# A helical minibinder on an Apea-like HEPN domain

The surface covered by this minibinder was mostly helical, a stretch of aliphatic and aromatic side chains with charged residues at its margins. It belongs to an Apea-like HEPN domain-containing protein from an Omnitrophica bacterium.

Target sequence: MTFLNEIYGTYRQVARFLTEMDATKGETHQLNSGRMSELNDYAYFILLFGQLEDFVNRKYEETIGQWDDPFEVTAFAHRVNLLYDQESEVTESILFYYDIRCDIAHGYAASGRLHKGIQISDVYEDIRVIVSGHA

Starting binder, 81 residues: QRSIFDAMLDEGEELIDFAKEKDNPVAIMGVITFVSPFLVAITRLKGDDDDFDYREIVRRLFGGDPTLDELRDLLRRFRRR

The predicted pose of the binder on its target:
């Protein structure tokens, strides 16, 4: 079971709250809404991708992981390649998002801005399809 | 150049100060809802340690009733990591 819909629902509520909070704060302080929206997108990308990570790891443990050497550490990318066809669209999508997740973990400033044309709505939908179609 | 984690911590403290200044339930709830994901995301990426457990942070912030003071304490503890 995933909390994908709950996380995405909260993301959308936050966007509306930022508009309302700007109106409230405008008398004493000015919010940097552009910066807050950017940080919000980074945070919710991590939360949404975390649901996909948990799904992949659970599916791996339920299938292939039962037969693995218990002393061998398997990287997430290798788990994806073992669970799905290496050339599949599913593998390509998961590893694309994984690269972005790793860029964020290594520091936004080092890898530049999160402007690869990524919309949180697209991230949610892609993850939703993967989790639903391969449950 | 400042990391995304430092930016989340800095903006989070500013928002908490805003909510305390306004001192109304809607602003307080909104700031809690906005800042909690920062703390969860940072915990997810940096991993668990002696002071932080991902499952407990998620339960407390999304399943419980966190306070502004609790959020501020967590932000400051994360900064010291």
């Amino acid at each position: 079971m995933t909390f994908l819909n709950e996380i995405y629902g909260t993301y959308r509520q936050v966007a509306r709250f930022l508009t309302e909070m700007d109106a409230t704060k405008g008398e004493t302080h000015q919010l940097n809404s552009g910066r807050m929206s950017e940080l919000n997108d980074y945070a919710y990308f991590i939360l949404l991708f975390g649901q996909l990570e948990d799904f992949v790891n659970r599916k791996y443990e339920e299938t292939i992981g039962q037969w693995d050497d218990p002393f061998e550490v398997t990287a997430f990318a290798h788990r994806v390649n073992l669970l799905y066809d290496q050339e599949s669209e599913v593998t390509e999508s998961i590893l694309f998002y994984y690269d972005i997740r790793c860029d964020i973990a290594h520091g936004y400033a080092a890898s530049g801005r999160l402007h690869k044309g990524i919309q949180i709505s697209d991230v949610y939908e892609d993850i939703r399809v993967i989790v639903s179609g391969h449950a | 150049q400042r990391s995304i984690f430092d930016a989340m911590l800095d903006e989070g403290e500013e928002l908490i100060d805003f909510a305390k200044e306004k001192d109304n339930p809607v602003a307080i709830m909104g700031v809690i809802t906005f800042v909690s994901p920062f703390l969860v995301a940072i915990t997810r990426l940096k991993g668990d340690d002696d002071d932080f457990d991902y499952r407990e942070i998620v339960r407390r912030l999304f399943g419980g009733d966190p306070t502004l003071d609790e959020l501020r304490d967590l932000l400051r503890r994360f900064r010291r990591r």

Nothing was tested at the bench; every structure and every effect on binding was a computed prediction.

At the start, binder helix 1 lay across target Y42, L39, M36 and M21. Helix 2 ran beside it, setting F34 among target V14, L18, M36 and N40 and reaching target E53 and D54 with R44. Each mutant was made from the running best, initially this design.

## The acidic edge and the hydrophobic centre

With R44Y included, the binder was predicted to underperform the running best. The arginine had lain against target I46 and G50, hydrogen-bonded to the G50 backbone and formed salt bridges with E53 and D54. The mutant could not be placed reliably, plausibly because tyrosine offers those carboxylates no positive charge.

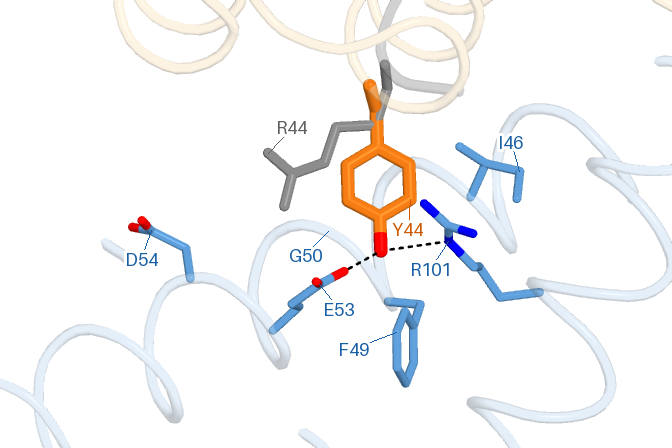
R44Y near target I46, G50, E53 and D54, with the old side chain gray, the new one orange and target residues blue. Each close-up shows one of several predicted models, with close polar atoms joined by dashes; a bond that most other predictions lack is treated as absent in the text.

Together, I4M, L15F and G30A compromised predicted affinity. On helix 1, I4 had rested on target L39 and Y42, and L15 on target L31 and M36, while G30 of helix 2 grazed target F17. No dependable binding mode emerged, and this mutant alone could not apportion the blame.

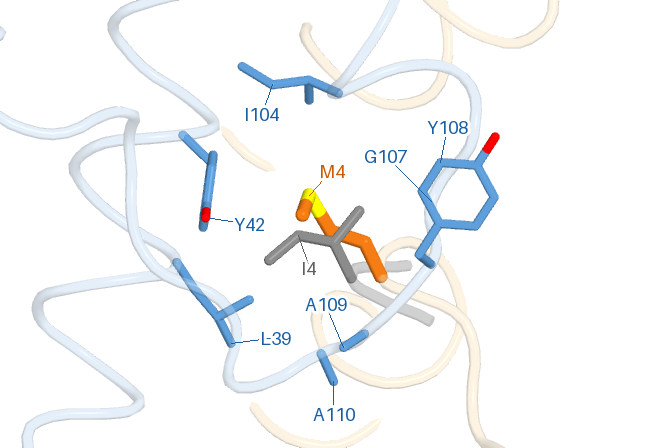
I4M near target L39, Y42, G107 and A109.

The mutant combining V26H, F38I and A41V was modelled as the weaker binder. V26 had no lasting contact, but F38 had covered target L39 and A43, and A41 target A43 and I46. Beta-branched side chains may fit poorly where helix 2 approaches so closely, though the new complex was too uncertain to confirm it.

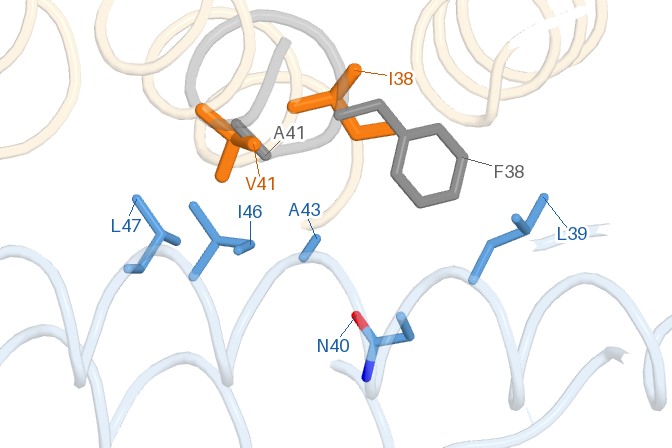
A41V and F38I beside target L39, A43 and I46.

F34A with R44D and L45A probably made a worse binder. These changes removed the ring lodged against target V14, L18, M36 and N40, put an acid where arginine had paired with target E53 and D54, and cut back the leucine lying on target I46, R101 and A105. Any of them could explain why no clear pose remained.

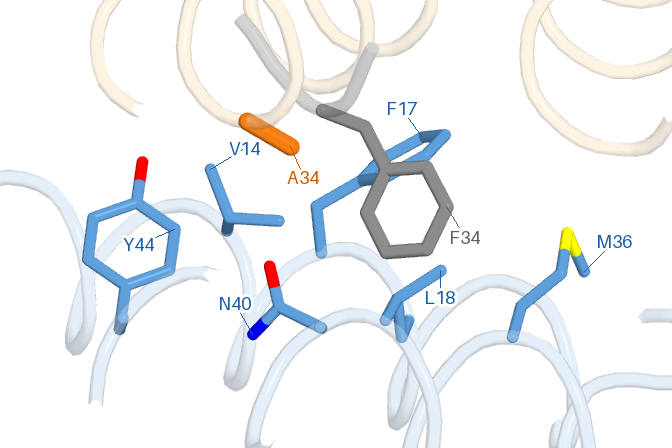
F34A among target V14, L18, M36 and N40.

## Around target F17 and M21

Carrying G30A alone, the binder was expected to fall behind the running best. The glycine had only brushed target F17, yet adding a methyl group left the docking unresolved. Helix 2 may need the clearance that glycine provides here.

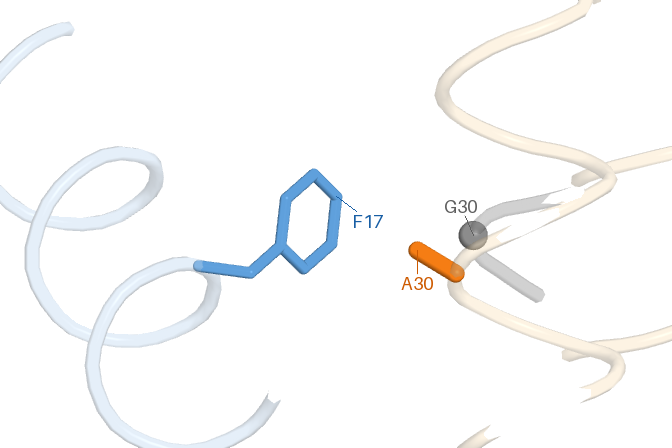
G30A next to target F17.

The L15I and F62W changes left predicted affinity about the same. Binder residue 15 kept target M36 and exchanged L31 for M21. On helix 3, the tryptophan reached target I7, T10 and L47, where phenylalanine had made no steady contact, and binder K22 picked up target E27. The extra contacts brought no clear benefit, and neither change was kept.

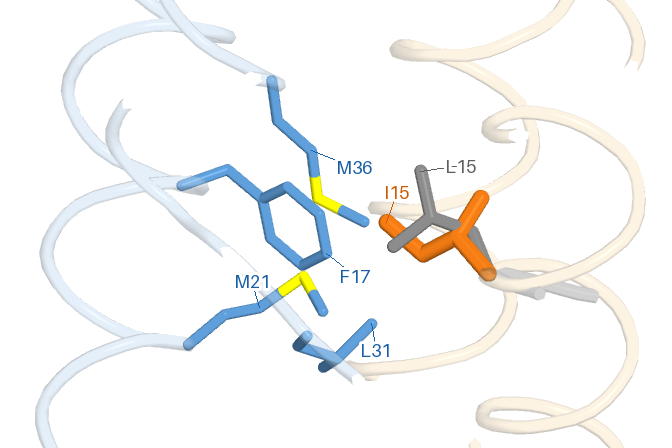
L15I among target F17, M21, L31 and M36.

The A27G mutant came out as the weaker binder in the prediction. A27 had no persistent partner on the target, so contacts did not explain the loss of a reliable pose. Glycine's flexibility might have loosened this end of helix 2.

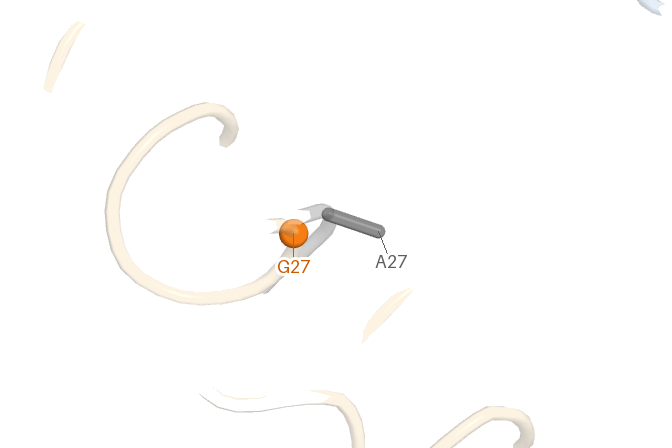
A27G, with no target residue near enough to be drawn.

## Along the target helix from L39 to L47

P37L paired with R44T was probably a step down in binding. The proline had sat on target Y44, and threonine has neither the reach nor the charge that arginine used at target E53 and D54. The mutant lacked a convincing placement, as R44Y had, although P37L could also have contributed.

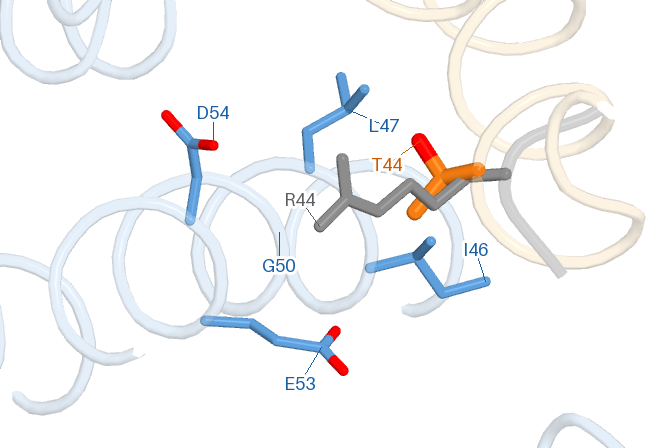
R44T near target I46, G50, E53 and D54.

With F38Y in place, the design was predicted to outbind the running best. The ring stayed on target L39 and traded A43 for N40. A hydroxyl may suit the neighbourhood of that polar amide, although no hydrogen bond was seen. This mutant became the running best.

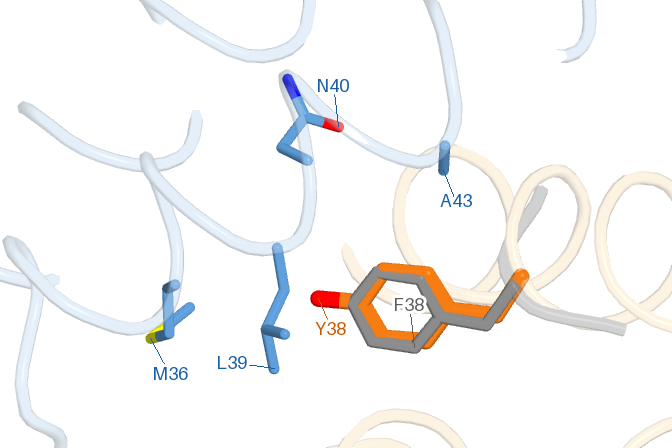
F38Y beside target M36, L39, N40 and A43.

The T33S change lowered computed affinity. Threonine had only skimmed target V14 and Y44; with serine, the binder backbone hydrogen-bonded to Y44, but distant binder F5 lost target A105. The binder may have shifted as a whole, at a cost the new bond did not repay.

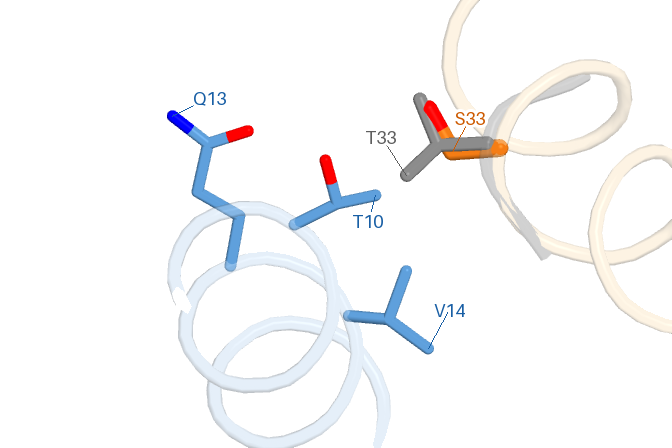
T33S near target T10, Q13 and V14.

## Helix 1 and its flanks

Built on the F38Y design, the mutant with Q1Y, A7E and V26Y was predicted to bind more weakly. Q1 had made no regular contact, A7 had leaned on target L39, and V26 had grazed target F17. Without a trustworthy structure of the new complex, no single change could be held responsible.

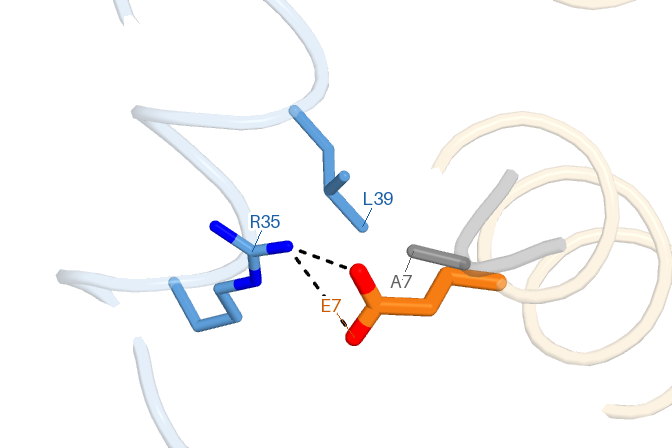
A7E beside target R35 and L39.

E11R, K22Y and L45E together probably gave a far worse binder. E11 had lain on target L39, and K22 had just reached target E27. L45E put a carboxylate where leucine had covered target I46, R101 and A105, and burying that charge could be costly even near an arginine. The charge reversal at binder position 11 was another suspect, but there was no reliable pose to decide between them.

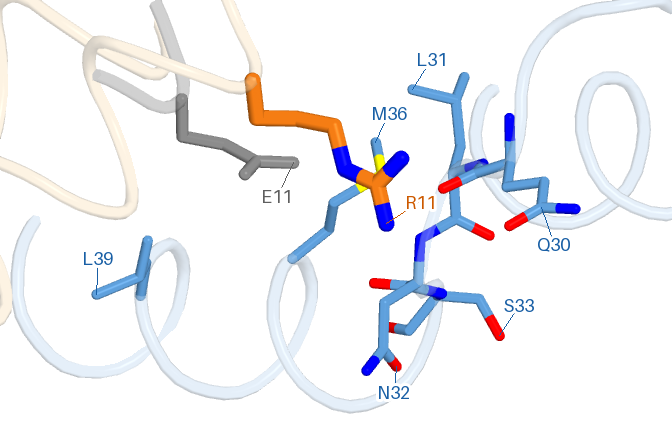
E11R, with the mutant laid onto the earlier design's pose, near target L31, N32, M36 and L39.

## The middle of helix 2 and its neighbours

With V31A included, the binder was predicted to outbind the running best by a wide margin. V31 had touched target M21 in the starting design, but it had no steady contact in the running best, and neither did the alanine. Contacts therefore did not explain the gain; alanine's small size or preference for helices might. V31A was carried forward alongside F38Y.

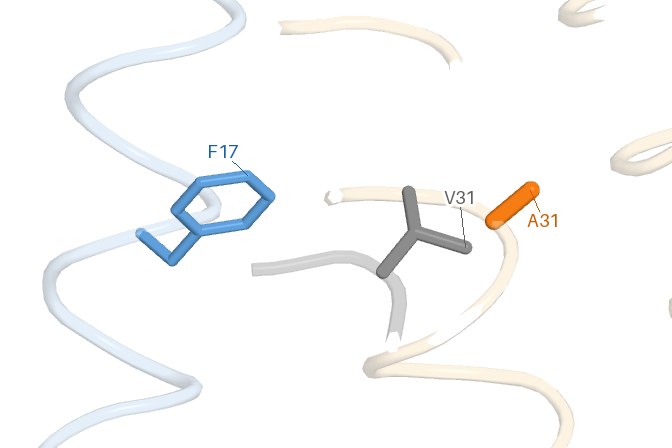
V31A near target F17.

The V26E and Y38S changes boosted predicted affinity. Y38 had by then rested only on target L39, and serine merely brushed target A43. Binder residue 26, formerly grazing target F17, now put a negative charge near target E20. Neither looked helpful locally, but binder M8, E11 and L15 gained target L39, M36 and F17 respectively, while binder F34 left target V14 and L18. Removing the tyrosine ring may have let helix 1 settle closer, though neither change was tried alone. Both were kept.

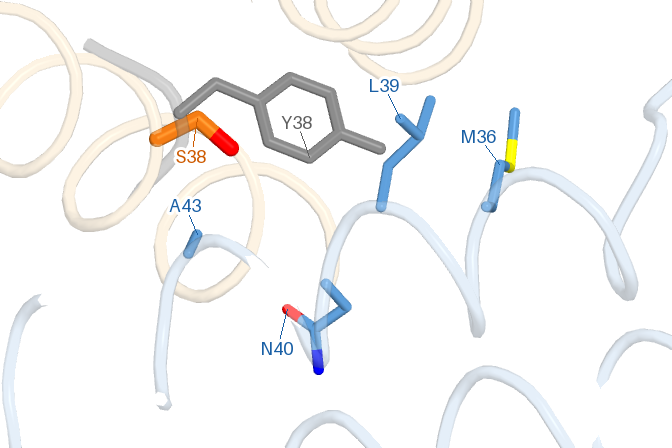
Y38S beside target M36, L39, N40 and A43.

The mutant adding F18Y, F34Y and P37L was modelled as much the weaker binder. Binder residue 18 kept target M21 and L31 but lost H29. Y34 added target V14, L18 and a hydrogen bond to the M36 backbone, and L37 held the proline's contacts with target Y44 and L47. Elsewhere, binder E11 gained a salt bridge to target R35, and A41 reached target L47. Against this, binder T33 lost target T10 and its backbone bond to Y44, and binder F62 left target L47. Extra bulk may have displaced helix 2.

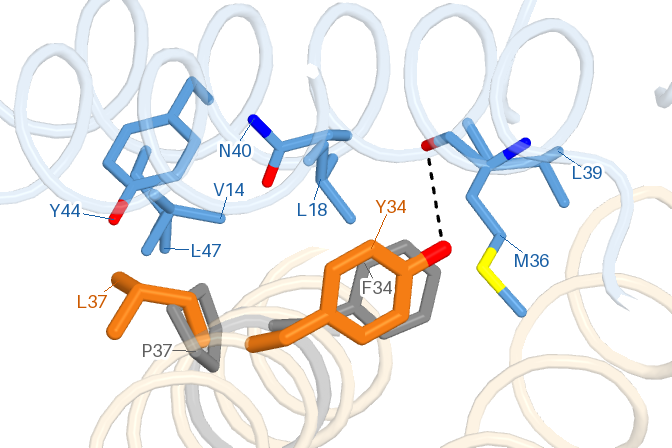
F34Y and P37L among target V14, L18, M36, Y44 and L47.

A7E, F18Y and T33G probably made a better binder. E7 kept target L39 and formed a salt bridge with R35, while Y18 exchanged target H29 for F17. G33 gave up target T10 but preserved the bond to Y44, which needs only the binder's backbone. Binder A27 and F34 gained target F17 and L39 respectively, and R44 lost target I46. All three changes entered the running best, their separate shares unknown. The earlier losses involving A7E and F18Y may thus have reflected their companions or background.

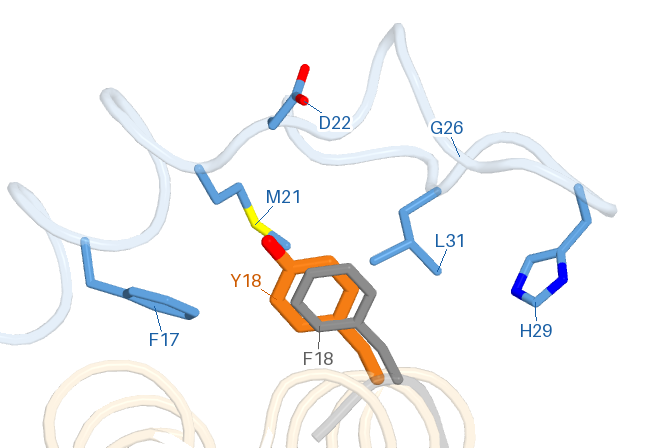
F18Y near target F17, M21, H29 and L31.

## The pocket around target L18 and M36

Once it carried F34L, the binder was expected to trail the running best. Phenylalanine had spanned target M36, L39 and N40, whereas leucine touched L18 and M36. Binder R44 regained target I46, and binder V58 and F62 reached target F3, apparently without making up for the ring.

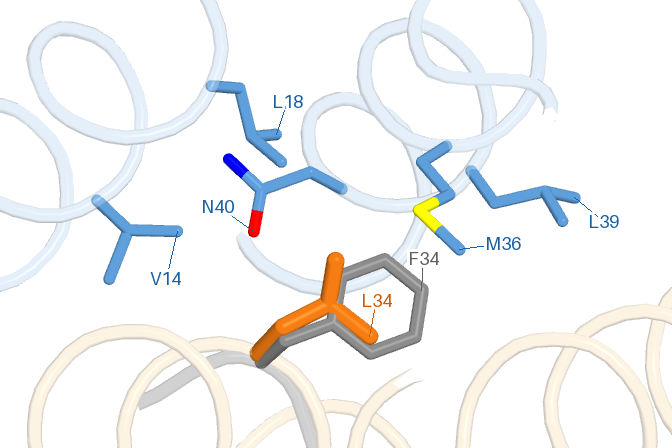
F34L among target L18, M36, L39 and N40.

The E14S and F34I changes reduced modelled affinity. Binder residue 14 remained marginal, losing a faint contact with target H29. Isoleucine abandoned target M36, L39 and N40 for V14, F17 and L18, while binder L15 lost target F17 and M21, and Y18 lost target F17. The branched side chain may have competed with helix 1 for that patch, though its effect was not isolated.

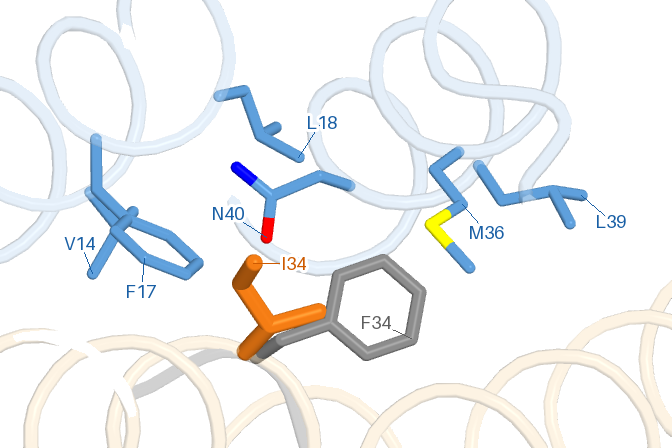
F34I among target V14, F17, L18 and M36.

## The whole interface

The best design carried A7E, F18Y, V26E, V31A, T33G and F38S relative to the start. It was predicted to bind far better, with a confidently modelled interface.

Final binder: QRSIFDEMLDEGEELIDYAKEKDNPEAIMGAIGFVSPSLVAITRLKGDDDDFDYREIVRRLFGGDPTLDELRDLLRRFRRR

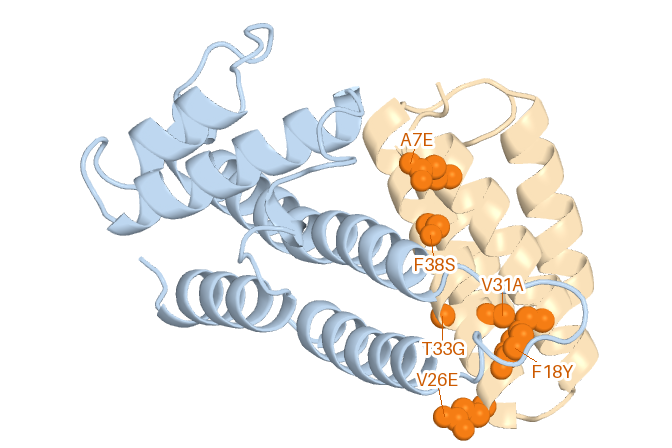
The final complex, with the target pale blue, the binder pale orange and side chains that differ from the start as orange spheres.

The predictions favored a largely hydrophobic helix 1, with binder I4, M8, L15 and Y18 covering the target from Y42 and L39 across to F17 and M21. An acid at binder position 7, facing target R35, belonged to a favorable combination. On helix 2 they favored phenylalanine at 34 and arginine at 44, opposite target E53 and D54. Binder P37, A41 and L45 supplied nonpolar packing on target Y44, A43 and I46, though they were only varied alongside other changes.

Small residues suited much of the rest of helix 2: alanine at 27 and 31, glycine at 30 and, within combinations, glycine at 33 and serine at 38. On these predictions, the things to avoid were a side chain at 30, glycine at 27, an aliphatic replacement at 34, and loss of the positive charge at 44.